# Side-chain chemistry of a minibinder against a transposase

The target is a transposase: MRTRTLRFGLYADQQGLAWVREVVVAAVGSRSARIVGESVVRTFSGSELTTADVYDLLAEQWAVEHPGRSSGAREPVELRVHLVCSLRTWRAIRKTVIKALCPEGTAPHVCRVPWMAA

The starting minibinder is: QNLMDKALEAYKEAFEEYGGNEEKVEILLIAAHRVAKAEGLTAKEMKKLFRELLKEVEKVIKKQ

Predicted structure:
Amino acid sequence: MRTRTLRFGLYADQQGLAWVREVVVAAVGSRSARIVGESVVRTFSGSELTTADVYDLLAEQWAVEHPGRSSGAREPVELRVHLVCSLRTWRAIRKTVIKALCPEGTAPHVCRVPWMAA
Amino acid sequence: QNLMDKALEAYKEAFEEYGGNEEKVEILLIAAHRVAKAEGLTAKEMKKLFRELLKEVEKVIKKQ
């Protein structure tokens, strides 16, 4: 089994990050996987670009979906969760997290935490 | 397919600019973001473009 990384761009404050972390822990659940690390980053390695630059459209999504509301302390960040697991287990966990973050479909919806799975 | 052609070109440019210093997924994100801004895409449209770009780049790598 190798170390494999879940990467999620998020437009989140501290409460939003806490919720997404809970979603990840639940998605790991009883699967054959071990969380060995976690980080929230605001820059990409070897680049001048920040997560605020690359994920700026998530902030725009928030504004469209929550008209007239302050975004508060929300900022675009990338959550990285490091797992020891098989590729198949990584894919299953990732899919489970995506479903929990915001069920995508044809129906309009409002995302609590705008997200992008890398 | 005009959008995908633009995304592939943006990927090539970003790879030349950052390829030794960034992971492939970060280069793909940069490319998708640059196209999304230039074309006025929504976040939903950028997500779709990124997923499709990733699949297309993986096809090219497998052929090499």

Every structure and binding effect described here is a computational prediction rather than a measurement.

## The binder's first loop and second helix

The first design, E22->M + V57->K, underperforms the starting sequence in silico by a wide margin. Binder E22 lies in a loop against target F44, G46 and S47, hydrogen bonding to S47, while binder V57 in helix 3 has no stable contact. Methionine cannot replace those hydrogen bonds, but the variant has no reliable pose, and neither mutation can be blamed alone.

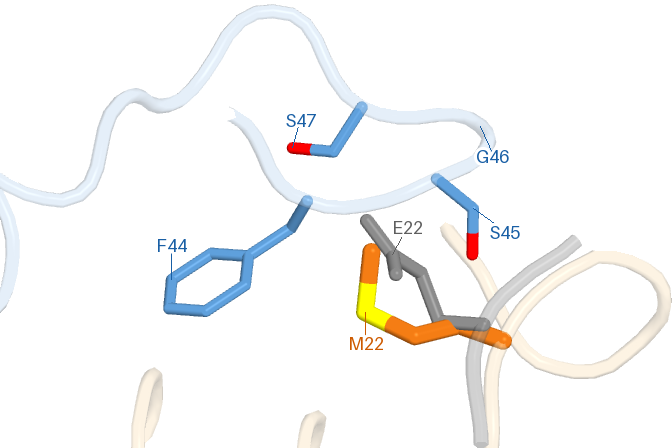
E22->M overlaid on the parent pose near target F44, G46 and S47, with the old side chain gray, the new one orange and target residues blue. Each close-up shows one of several predicted models, with close polar atoms joined by dashes; only those that persist from model to model count as bonds in the text.

With H33->Y in helix 2, the design is expected to be a weaker binder than the parent sequence. Both rings rest on target D53 and V54, but only histidine hydrogen bonds to target D56 and the D53 backbone. Binder E22 also loosens its hold on target S47. The bulkier tyrosine probably puts its polar group in a less useful place.

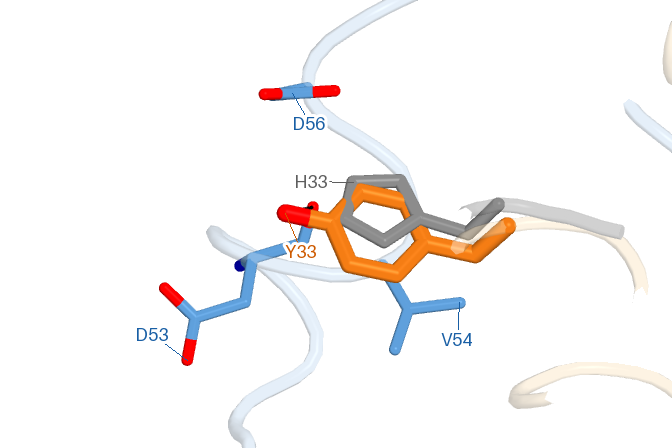
H33->Y beside target D53, V54 and D56.

## The contact face of helices 2 and 3

L29->M + K47->L greatly underperforms in silico. In the parent sequence, binder L29 in helix 2 sits against target Y55 and M116, while binder K47 in helix 3 touches M116 and hydrogen bonds to the target's W115 backbone. A leucine side chain cannot donate that bond, though without a dependable model of the complex the cause stays open.

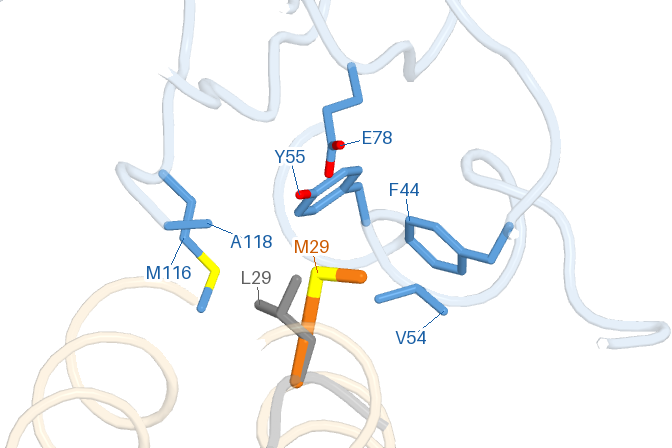
L29->M overlaid on the parent pose near target V54, Y55 and M116.

M46->I + K47->T is expected to give a much weaker binder. Binder M46 normally lies on target L57 and M116, next to K47. Both replacements branch close to the backbone, which may shorten their reach and destabilize helix 3. The variant cannot be placed on the target with confidence.

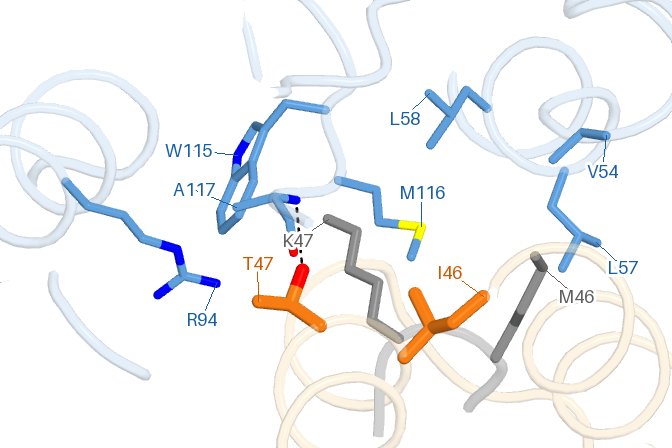
M46->I + K47->T near target L57, W115 and M116.

The design T42->S + K47->L underperforms heavily in silico. Binder T42, a loop residue, only grazes target L57, so losing the bond from K47 to the target backbone seems the likelier cause. No trustworthy pose emerges, however, and the mutations are not tested separately.

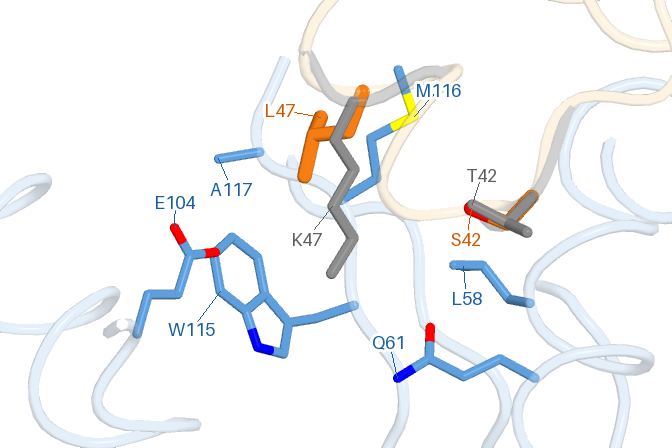
T42->S + K47->L overlaid on the parent pose near target Q61, W115 and M116.

For E26->K + A43->G, the expectation is a far weaker binder. Binder E26 in helix 2 forms salt bridges with target R7 and R80, which would tend to repel lysine. Binder A43 in helix 3 touches target L57 and Q61, and glycine removes its methyl group while making the helix more flexible. Either change could explain why no clear pose is found.

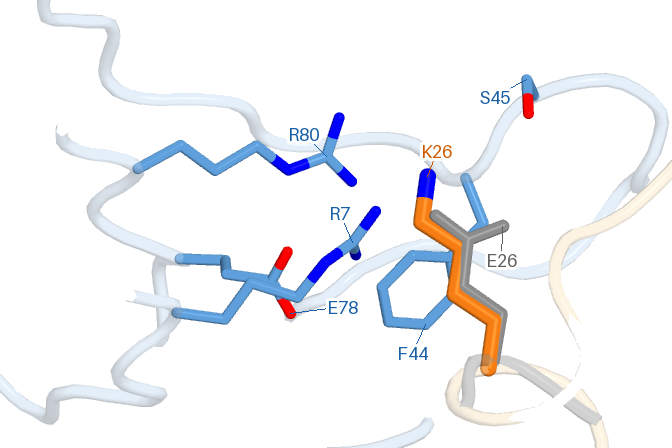
E26->K overlaid on the parent pose near target R7, E78 and R80.

E26->L + I30->K underperforms the parent sequence severely in silico. Leucine removes the charge that pairs with the target arginines, and lysine puts a charge where binder I30 meets the nonpolar target L49. Both look like chemical mismatches, although the variant's placement is too uncertain to confirm either.

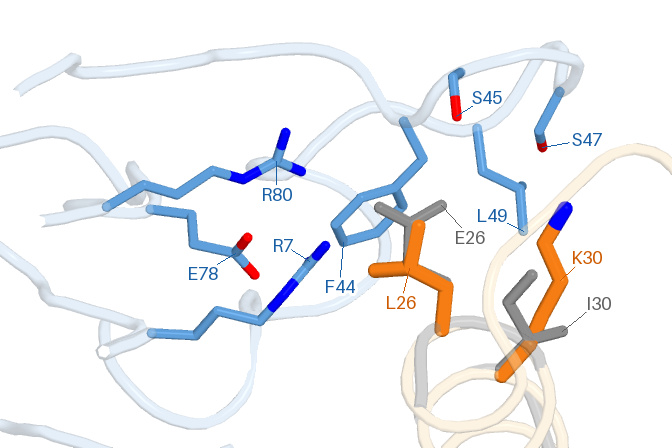
E26->L + I30->K overlaid on the parent pose near target R7, L49 and R80.

E26->W alone is expected to make a much weaker binder. No convincing pose remains, and here a single mutation is responsible. Tryptophan could in principle cover target F44, as glutamate does, but it is bulky and cannot form salt bridges with target R7 and R80. An acid appears to suit this site despite the nearby target E78.

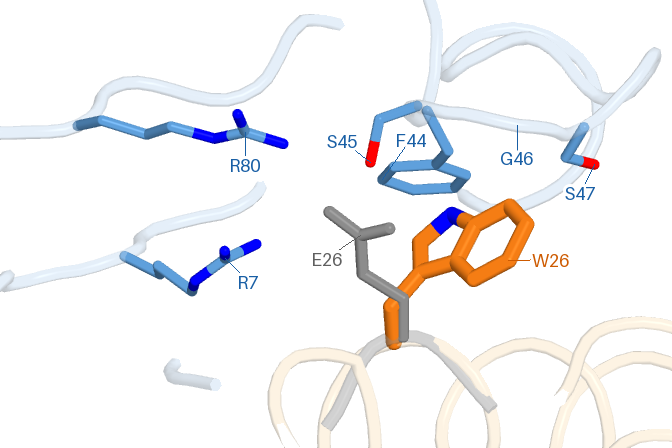
E26->W overlaid on the parent pose near target R7, F44 and R80.

L29->R + K47->V markedly underperforms in silico. Arginine brings a charge to the nonpolar contact with target Y55 and M116, and valine offers no side-chain donor for the target's W115 backbone. Both are plausible costs, but there is no settled pose to tell them apart.

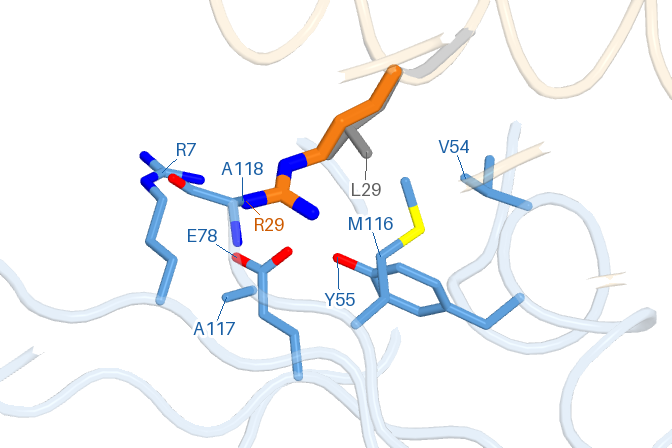
L29->R overlaid on the parent pose near target R7, Y55 and M116.

K47->Q outperforms the parent sequence in silico by a wide margin. Glutamine keeps the contact with target M116 and hydrogen bonds to the backbone of target A117 in place of W115. Elsewhere, binder Y18 gains target L49, binder E22 shifts toward target S45, and binder V25 leaves target A118. A neutral amide may suit this strand because it bonds to the backbone without burying a charge. This design becomes the parent sequence.

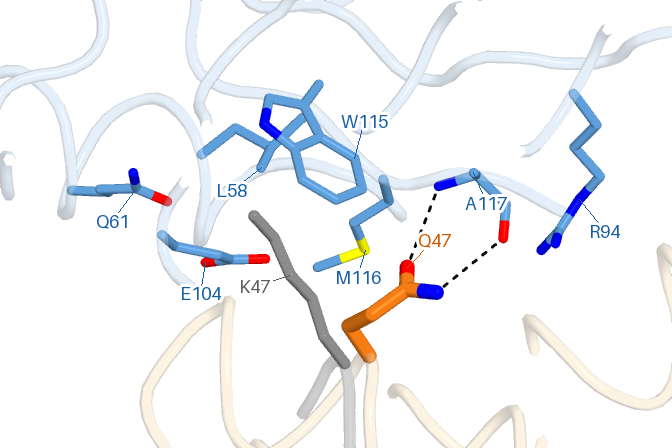
K47->Q beside target W115, M116 and A117.

Adding A43->W is expected to yield a far weaker binder. Like alanine in the new parent sequence, tryptophan touches target L57 and L58, and it adds packing and a hydrogen bond with target Q61. Binder L29 and F50 also gain target M116. These contacts do not explain the result, though the large ring may be hard to accommodate.

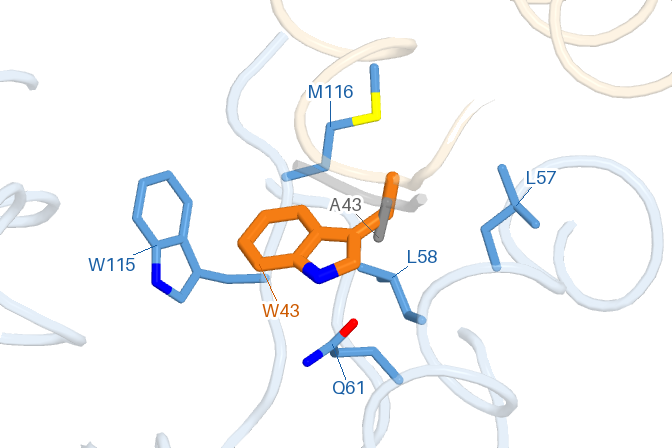
A43->W beside target L57, L58 and Q61.

## The target's F44 loop and the helical surface around L57

D5->E + E22->L outperforms the parent sequence in silico. Binder position 5 in helix 1 makes no lasting contact with either side chain. At position 22, hydrogen bonds to target S45 and S47 give way to leucine packing against F44 and S47. Binder N21 gains target G46, while binder E23 loses its salt bridge to target R7 and binder E26 its hydrogen bond to S45. Covering the F44 ring is a plausible benefit, though it is not isolated. Both mutations are carried forward.

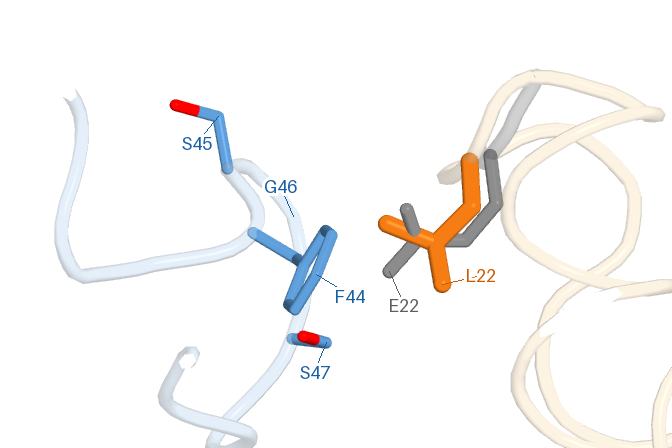
E22->L beside target F44, S45, G46 and S47.

With A43->E, a weaker binder is expected. Glutamate still touches target L57 and L58, but placing a carboxylate against leucines probably costs hydration without supplying a partner. Binder E23 regains its salt bridge to target R7, while binder K37 no longer rests on target L57.

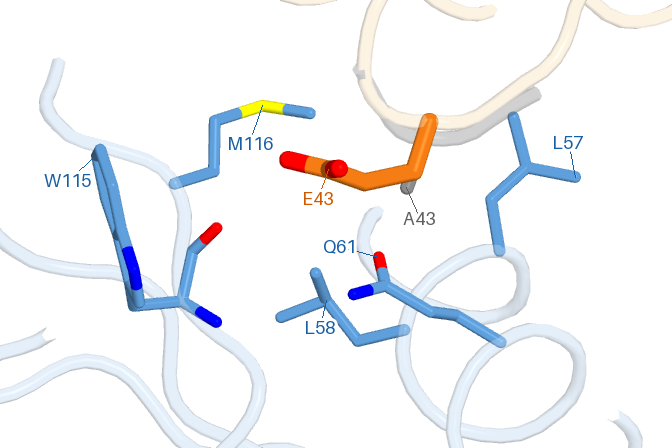
A43->E beside target L57, L58 and Q61.

K37->M + A43->E underperforms drastically in silico. Binder K37 in helix 2 lies along target D56 and L57 and forms salt bridges with D56 and E60, which methionine cannot make. The pair has no reliable pose and fares worse than A43->E alone, suggesting that the lysine matters, at least in this background.

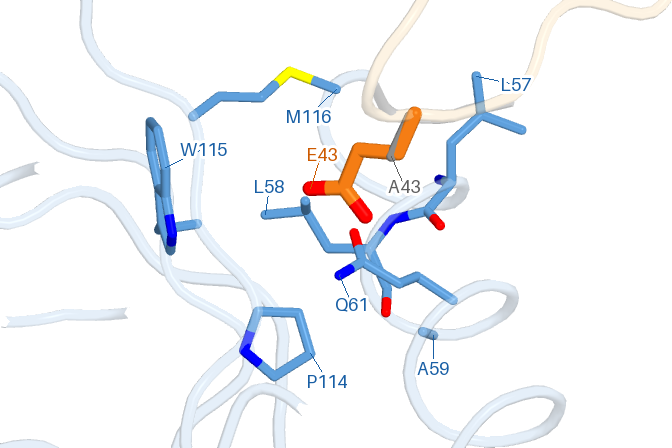
A43->E overlaid on the parent pose near target L57, L58 and Q61.

N21->G + L22->E is expected to be a weaker binder. Glycine gives up the contact with target G46 and merely brushes S45. The restored glutamate hydrogen bonds to target S47 but loses leucine's contact with F44. This fits a preference for covering F44, although a more flexible binder loop could also contribute.

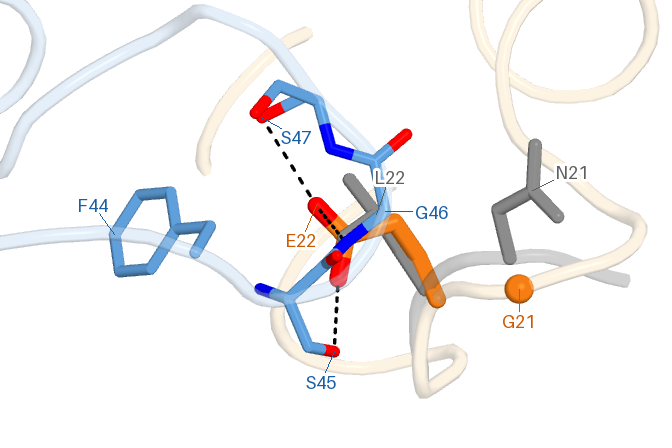
N21->G + L22->E beside target F44, S45, G46 and S47.

In silico, E26->L + H33->Q greatly underperforms the parent sequence. Glutamine retains the contact with target V54 and hydrogen bonds to D53 and D56 through their backbone. Leucine keeps target F44 but loses the salt bridges to R7 and R80, and binder K37 loses its bridge to target E60. The missing acid is the likelier cause, in line with the other mutations at position 26.

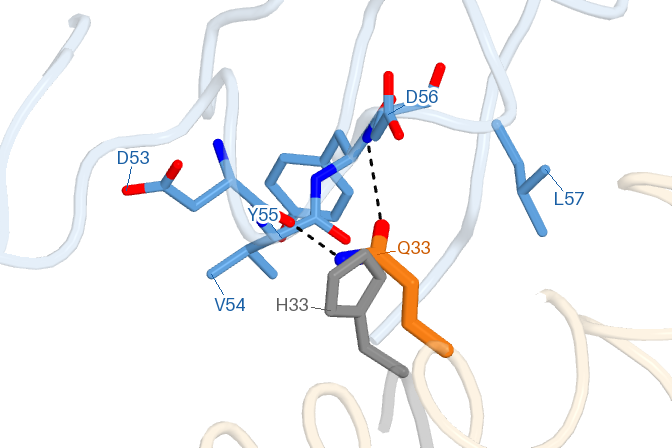
H33->Q beside target D53, V54 and D56.

L22->Y + R51->Q performs about the same as the parent sequence in silico. Tyrosine keeps target F44, reaches G46 and L49, and hydrogen bonds to the E48 and L49 backbone. In helix 3, glutamine replaces a like-charge approach to target R94 with a hydrogen bond, and bonds to the backbone of target A117 instead of A118. Binder Y18 loses target S47, which may partly offset these apparent gains. Neither mutation is kept.

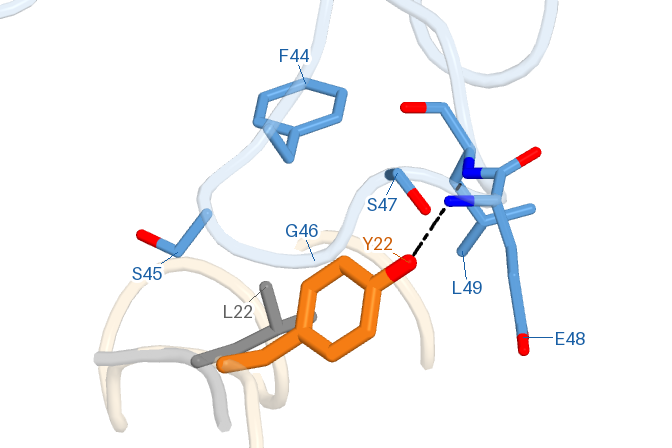
L22->Y beside target F44, G46, E48 and L49.

## The whole interface

The best design carries D5->E + E22->L + K47->Q and is expected to be a much stronger binder than the start.

Its sequence is: QNLMEKALEAYKEAFEEYGGNLEKVEILLIAAHRVAKAEGLTAKEMQKLFRELLKEVEKVIKKQ

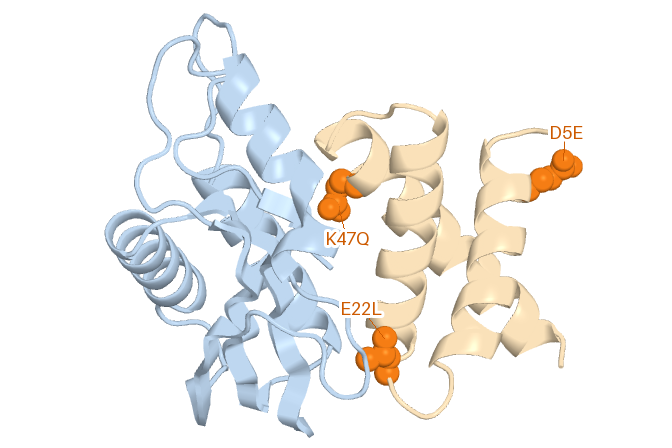
The final complex, with the target pale blue, the binder pale orange and the side chains from D5->E + E22->L + K47->Q as orange spheres.

The predictions favor a helix 2 that complements the target's polar groups: an acid at binder position 26 for target R7 and R80, histidine at 33 for target D53 and D56, and probably lysine at 37 for target D56 and E60. Binder L29, I30, M46 and F50 supply nonpolar contacts, though none is tested alone.

In helix 3, the clearest preference is glutamine at binder position 47, against target M116 and the A117 backbone, with a small alanine at 43 beside target L57 and L58. At binder position 22, leucine or tyrosine over target F44 appears suitable, on the evidence of paired mutations.

The predictions disfavor removing the acid at 26, tyrosine at 33, and bulk or negative charge at 43. More tentatively, they argue against positive charges at 29 and 30, and against leucine, valine or threonine at 47.